# Designing a nanobody against an EthD domain protein

The target is an EthD domain-containing protein from Sphingomonadaceae.

Target sequence: MILALNGPTQGDAAEAAFNRWYDETHLPELRAVEGIVSARRFRTLHGNTPYPYFAAYEVETDDLDAFMKTMMTSMGPFPPEFDKANSGNIVAMEITPD

Starting nanobody, numbered sequentially along the chain: QVQLQESGGGLVQAGGSLRLSCAASGRTENIFTMGWFRQAPGKEREFVAAVSVYLGTTYNADSVKGRFTISRDNAKNTVSLQMNSLKPEDTAVYYCAASDVIFGFIHNIDYWGQGTQVTVSS

This is the structural model for those sequences.
């Protein structure tokens, strides 16, 4: 599981461009990566964190190193409307029993 | 912000070895990936190697695979590049690089060092 917490730079135009890029470019690029079994975006409705959006990526892999190598090389440049200074990432292993 | 300081550059004969180091300081807790790029005279800056800070996963460009090894000391926020079997075409300014993102490190660098010269004589 990867959680990517993020948001646009200031302004309605920046937010529109950020969401358009995320939905039309970034999610398709991520869904094409081997090991990504789902990719979903969320708008924060309530929280005590500064992130107006986040994405949740389900990852299934038997070779985490190979998956991470692919992630380093698979994405193009992030747009200027992506607020890198206010972003966070969590890489986590599921511990829920099935 | 984050500052990156390179060291270990110099002049070496072909077939020789060098070890580059890069120390990160400042607000380093958000750095997800560190690595090295290089720029030879008259050429564009190109990727050399990267390491995931927390997971330890490494990736090398094809041109240096098997000759260069990137490593990280998590306790010191330092990455190193061991360069073996050096060739004249490895001559370049080597830049330490760091990013707050996991995805597409090669295209999404947030912080650059000032560079260190590596010169490989024939």
């Amino acid at each position: 599981m990867i959680l990517a917490l993020n948001g646009p730079t200031q302004g309605d135009a920046a937010e529109a461009a950020f969401n358009r890029w995320y939905d039309e470019t970034h999610l398709p690029e991520l869904r094409a990566v081997e090991g990504i079994v789902s990719a979903r975006r969320f708008r924060t409705l309530h929280g005590n964190t500064p992130y107006p959006y986040f994405a949740a990526y389900e990852v299934e892999t038997d070779d985490l190193d190979a998956f991470m190598k692919t992630m380093m090389t698979s994405m193009g440049p992030f747009p200027p409307e992506f607020d890198k200074a206010n972003s966070g990432n969590i890489v986590a292993m599921e511990i829920t029993p099935d | 912000q984050v500052q990156l300081q390179e060291s270990g550059g110099g002049l070496v004969q072909a077939g020789g070895s060098l070890r580059l180091s890069c120390a990160a300081s400042g607000r380093t807790e958000n750095i997800f990936t560190m690595g090295w790029f290089r720029q030879a005279p008259g050429k564009e800056r190109e990727f050399v190697a990267a390491v995931s800070v927390y997971l330890g996963t490494t990736y090398n460009a094809d041109s240096v695979k098997g000759r260069f090894t990137i490593s990280r000391d998590n306790a010191k926020n330092t990455v190193s590049l061991q360069m073996n079997s050096l060739k004249p075409e490895d001559t370049a300014v080597y830049y330490c690089a760091a990013s707050d993102v996991i995805f597409g490190f090669i295209h999404n660098i947030d912080y650059w060092g000032q560079g260190t010269q590596v010169t490989v004589s024939s």

Nothing here was assayed: every structure and every effect on binding is a model's prediction.

## Around the target's Met72 and Lys84

The first step is T33D/D110Y. The binder's Thr33, in CDR1, grazes target Met72, while Asp110, in CDR3, forms a salt bridge with target Lys84. The variant scores below the starting design, which remains the incumbent. No reliable binding pose emerges. Tyrosine cannot keep the salt bridge, and aspartate puts a charge near methionine, so either could be responsible.

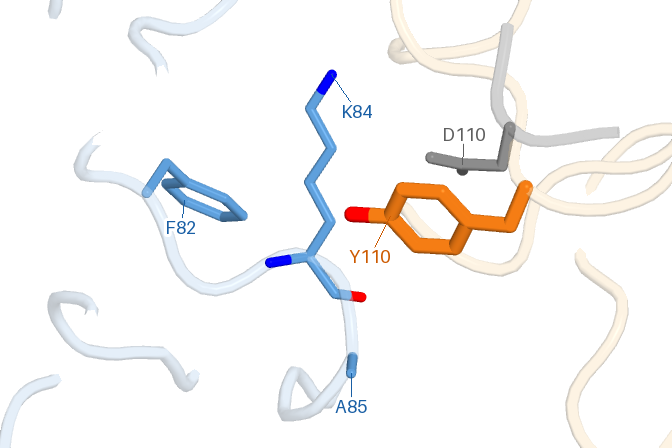
D110Y beside target Phe82, Lys84 and Ala85, with the old side chain gray, the new one orange and target residues blue. In every panel, a dashed line is a polar contact in that particular model; the discussion ignores those that don't recur across predictions.

Next comes S52V/F105D. The binder's Ser52, in CDR2, brushes target Met68 and Met72, and Phe105, in CDR3, shares a backbone hydrogen bond with Met72. This pair underperforms badly in silico and is dropped. Its placement is uncertain, though a carboxylate may be a poor fit beside these nonpolar residues.

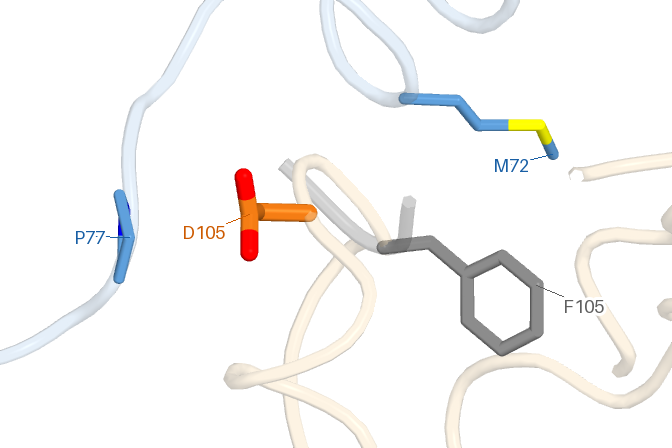
F105D, overlaid on the earlier design's pose, with target Met72 and Pro77.

## CDR3 and the target's nonpolar surface

I102P changes a CDR3 isoleucine that only skims target Met68, Met71, Met72 and Val91. It scores level with the incumbent and is not adopted. Proline rests against target Asn89, but the binder's Phe103 loses touch with target Leu30, so gain and loss may cancel.

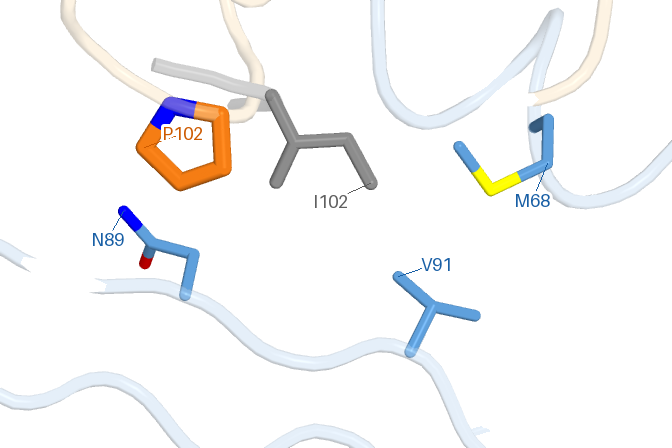
I102P among target Met68, Asn89 and Val91.

In V51W/V101G, the binder's Val51 (CDR2) starts out just reaching target Met72, and Val101 (CDR3) lies against target Phe78. The result is a tie, and the incumbent stays. Tryptophan finds no stable partner, and glycine only grazes target Asn89. The binder's Thr57 loses its hydrogen bond to target Asp65, perhaps offset by new packing from binder Ala50, Thr57 and Ile102.

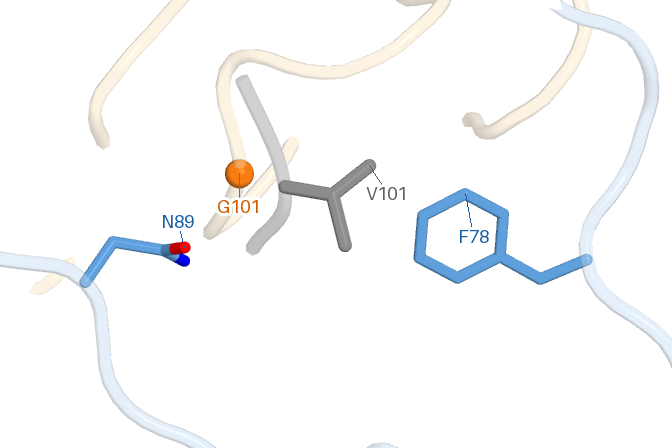
V101G with target Phe78 and Asn89.

I102T/N108K revisits the lightly engaged Ile102 and also replaces binder Asn108, which hydrogen-bonds to the backbone of target Gly76 and Phe78 and lies against Pro77 and Phe78. The variant scores below the incumbent and is set aside. It cannot be placed with confidence. Lysine may be too long for asparagine's bonds, but threonine's share is unknown.

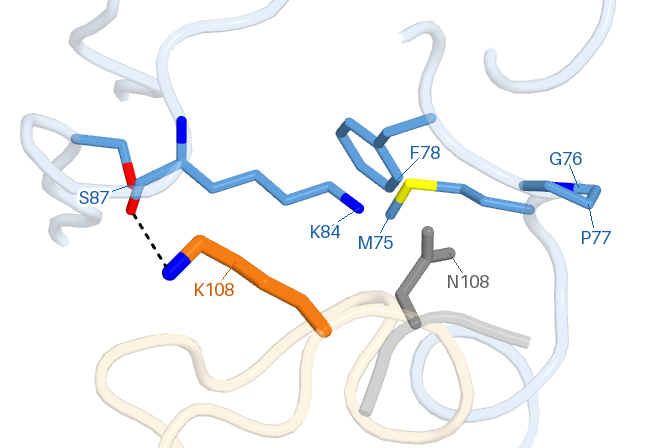
N108K near target Gly76, Pro77, Phe78 and Lys84.

The following step is N30R/F103M. The binder's Asn30, in CDR1, has no lasting target contact, whereas Phe103 nestles among target Ile2, Leu30, Tyr57, Met71 and Met75. The pair outperforms the incumbent in silico and takes its place. Arginine hydrogen-bonds to the backbone of target Ser87. Methionine keeps Leu30, Met71 and Met75, trading Ile2 and Tyr57 for His26. Arginine's reach, methionine's flexibility or both could account for the gain.

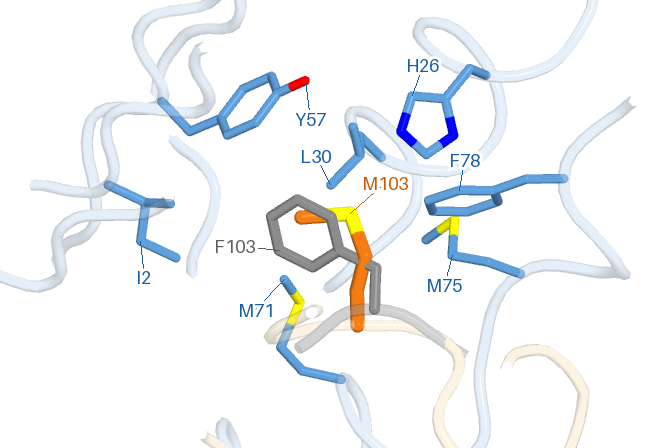
F103M among target Ile2, His26, Leu30, Tyr57, Met71 and Met75.

G104Y/I106K alters binder Gly104, whose backbone bonds to that of target Met71, and Ile106, which leans on target Thr73. It scores far below the incumbent and is discarded. The model finds no convincing pose. Where backbones meet this closely, a ring may not fit, and lysine also puts a charge in place of a nonpolar contact.

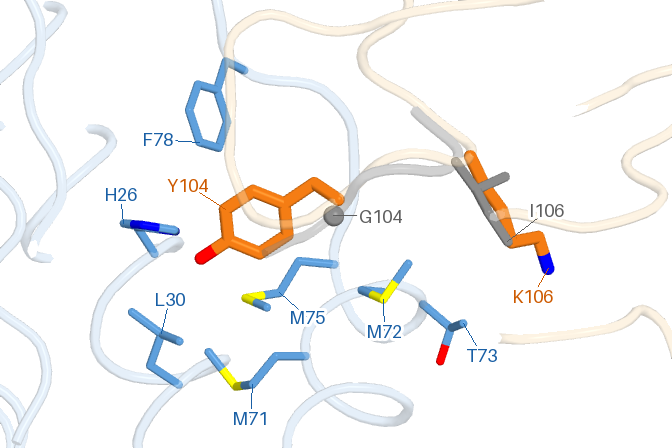
G104Y/I106K with target Met71, Met72, Thr73 and Met75.

## The target loop around Phe78 and the neighboring helix

N108D swaps an amide for a carboxylate at the binder position that grips target Gly76, Pro77 and Phe78. It underperforms in silico, so asparagine stays. Aspartate keeps the Phe78 interactions and adds a salt bridge to target Lys84, but Gly76 and Pro77 are lost, as is binder Ile102's contact with target Asn89. The salt bridge apparently cannot replace the fit of an amide, which both donates and accepts hydrogen bonds.

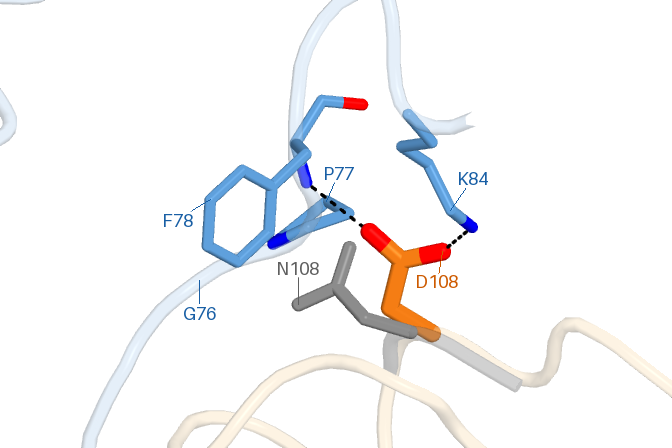
N108D with target Gly76, Pro77, Phe78 and Lys84.

S52M/V101F enlarges binder Ser52, still just brushing target Met68 and Met72, and Val101, which touches target Phe78. The variant scores above the incumbent and is carried forward. Met52 now presses against both methionines, and Phe101 spans target Phe78, Phe82, Lys84 and Ser87. Binder Thr57 stops packing against target Asp65, and binder Met103 leaves target His26. Fuller nonpolar coverage probably outweighs these losses, though neither substitution is tested alone.

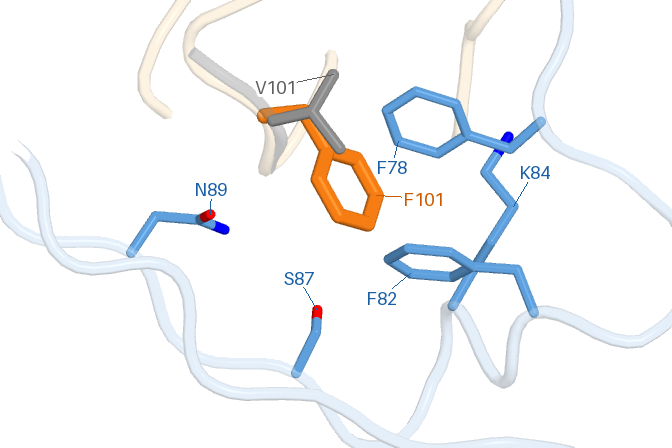
V101F with target Phe78, Phe82, Lys84, Ser87 and Asn89.

With I106F, a ring replaces the binder isoleucine resting on target Thr73. The design underperforms by a wide margin in silico and is not kept. Phenylalanine still meets Thr73, but binder Thr57, Asp100 and Phe101 lose their contacts with target Met72, Asn89 and Ser87, respectively. The extra bulk may shift the whole nanobody.

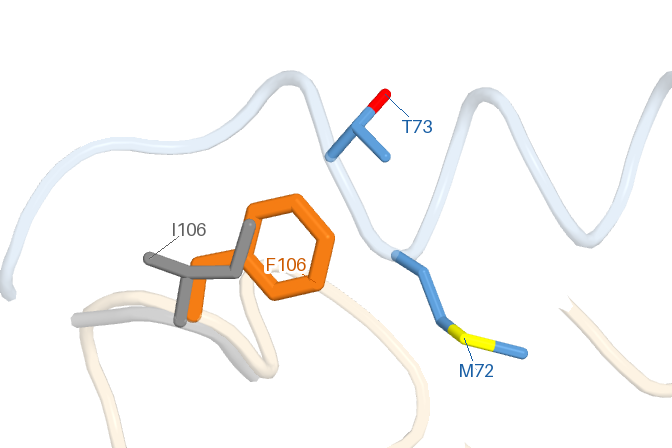
I106F beside target Met72 and Thr73.

N108Y returns to the binder asparagine that holds the backbone of target Gly76 and Phe78. It scores well below the incumbent, which stands. Tyrosine gives up both hydrogen bonds and lies against target Lys84 instead. Despite some new packing elsewhere, binder Phe101 also loses target Ser87. Together with the lysine and aspartate variants, this suggests that the site needs asparagine's size and bonding pattern.

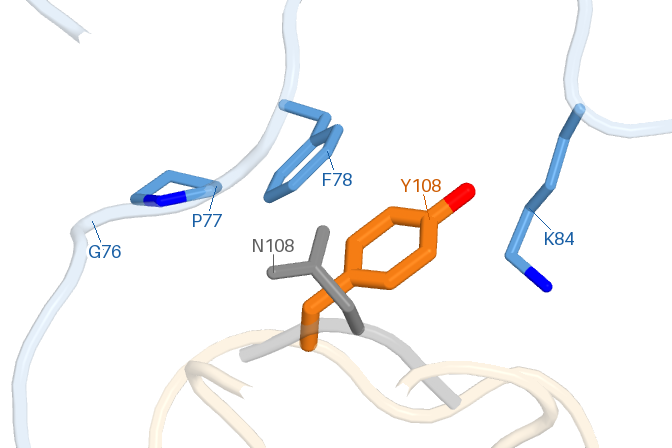
N108Y with target Gly76, Pro77, Phe78 and Lys84.

## Between the target's helix and strand

I102Y/G104W puts aromatic rings at binder Ile102, now lying on target Asn89 and Val91, and at Gly104, now backbone-bonded to target Met71 and Ser74. The pair falls far below the incumbent and is dropped. Tyrosine adds target Met68, while tryptophan touches Met72 but loses the backbone bonds. Binder Phe32 and Thr57 also shed contacts. Crowding at 104 would fit both this result and G104Y, although neither isolates it.

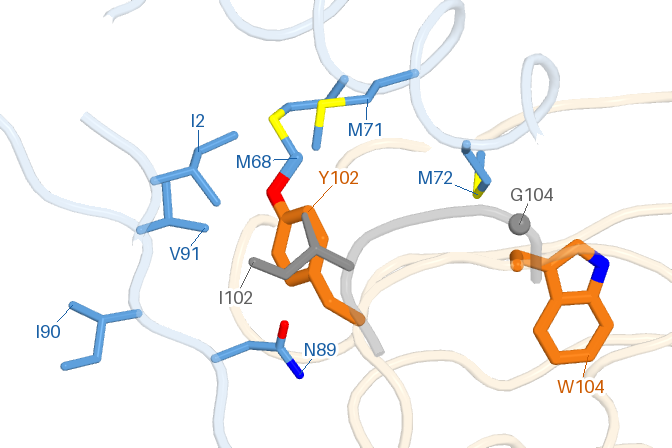
I102Y/G104W among target Met68, Met71, Met72, Asn89 and Val91.

F105L trims the binder residue whose backbone pairs with target Met72. It underperforms the incumbent in silico, and phenylalanine is retained. Leucine preserves the hydrogen bond and even packs against Met72, while binder Ile102 exchanges target Asn89 for Ile2. The contacts offer no clear explanation, though the ring may help shape CDR3.

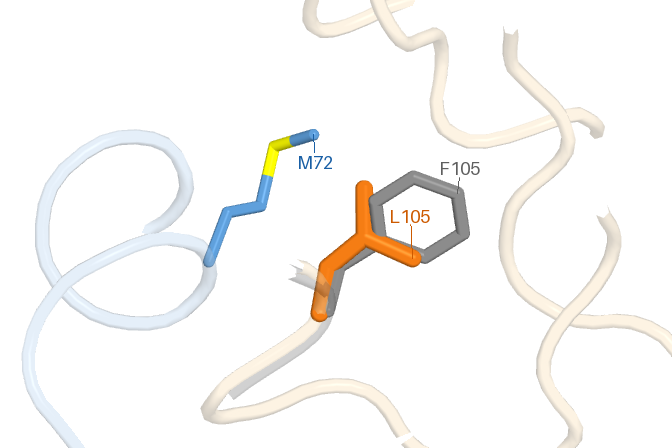
F105L next to target Met72.

I102P is now tried in the current background, where the binder's isoleucine sits on target Asn89 and Val91. It scores above the incumbent and replaces it. Proline touches the same residues, so the benefit may come from stiffening the loop. The same substitution was neutral before both its neighbors and positions 30 and 52 changed, which suggests that its value depends on context.

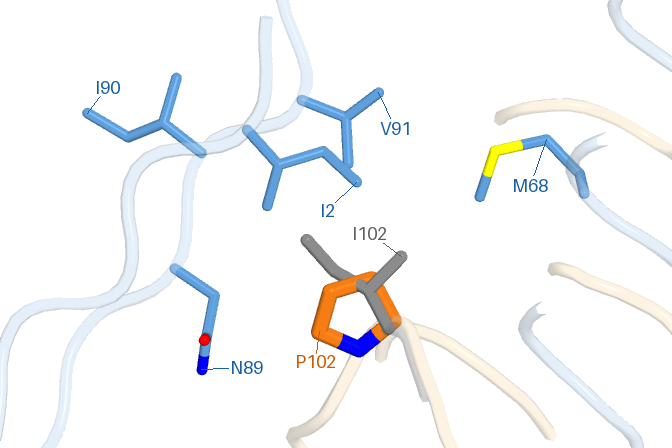
I102P with target Ile2, Met68, Asn89, Ile90 and Val91.

## The flanks of CDR3

D100K/H107E changes binder Asp100, whose backbone hydrogen-bonds to target Asn89, and His107, which covers target Gly76 and Pro77. The variant heavily underperforms in silico and is set aside. No dependable pose is found. Glutamate may be a poor stand-in for a ring against proline, though the charge reversal at 100 could also contribute.

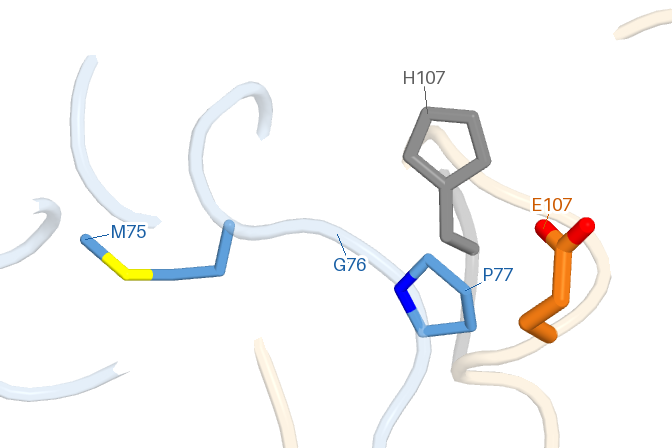
H107E, overlaid on the earlier design's pose, with target Met75, Gly76 and Pro77.

D100K/I109V pairs the same change at Asp100, the partner of target Asn89, with a trim of binder Ile109, which grazes target Lys84. It scores about even with the incumbent and is not adopted. Lysine keeps the Asn89 bond and adds one to the backbone of Lys84, which valine still only skims. Lysine is tolerated here, pointing to H107E as the likelier cause of the previous drop.

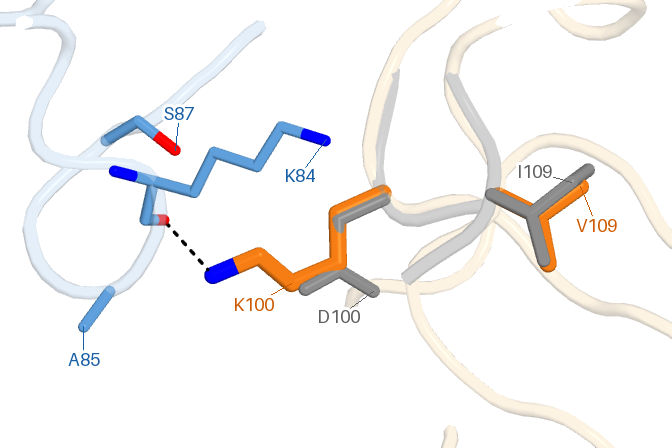
D100K/I109V near target Lys84, Ala85 and Ser87.

## What the target wants from a binder

The best design carries N30R/S52M/V101F/I102P/F103M. It scores far above the starting nanobody, and its modelled interface is confident.

Final sequence: QVQLQESGGGLVQAGGSLRLSCAASGRTERIFTMGWFRQAPGKEREFVAAVMVYLGTTYNADSVKGRFTISRDNAKNTVSLQMNSLKPEDTAVYYCAASDFPMGFIHNIDYWGQGTQVTVSS

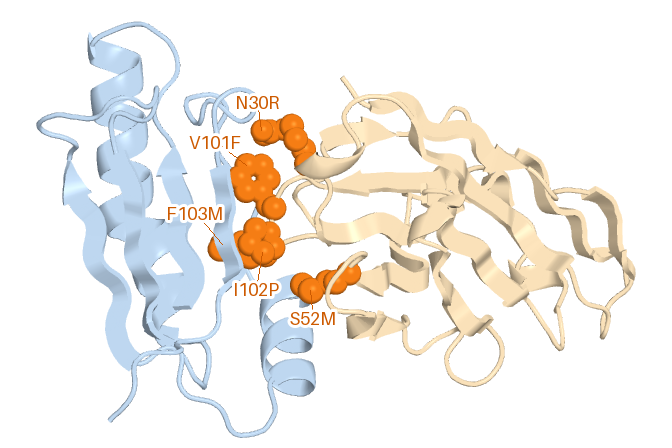
The final complex, with the target pale blue, the binder pale orange and side chains that differ from the start as orange spheres.

The predictions favor an interface led by CDR3, with nonpolar side chains at its center. Binder Met103 sits among target Leu30, Met71 and Met75, Phe101 covers target Phe78 and Phe82, and Pro102 rests on target Asn89 and Val91. From CDR2, Met52 meets target Met68 and Met72, and from CDR1, Arg30 reaches the backbone of target Ser87. Of the adopted substitutions, only the proline was tested alone.

They also favor keeping binder Gly104 and Phe105 for backbone bonds to target Met71, Met72 and Ser74, a compact Ile106 on target Thr73, and Asn108 against target Gly76 and Phe78. His107 on target Pro77, Asp110's salt bridge to target Lys84 and Thr57's bond to target Asp65 complete the edge, on less direct evidence. Position 100 bonds through its backbone and appears more permissive.

The changes to avoid are rings at binder positions 106 and 108, aspartate at 108, leucine at 105 and, judging from paired substitutions, bulk at 104 or new charges from 105 to 107. An added contact does not seem to help predicted binding when it disturbs the fit of CDR3.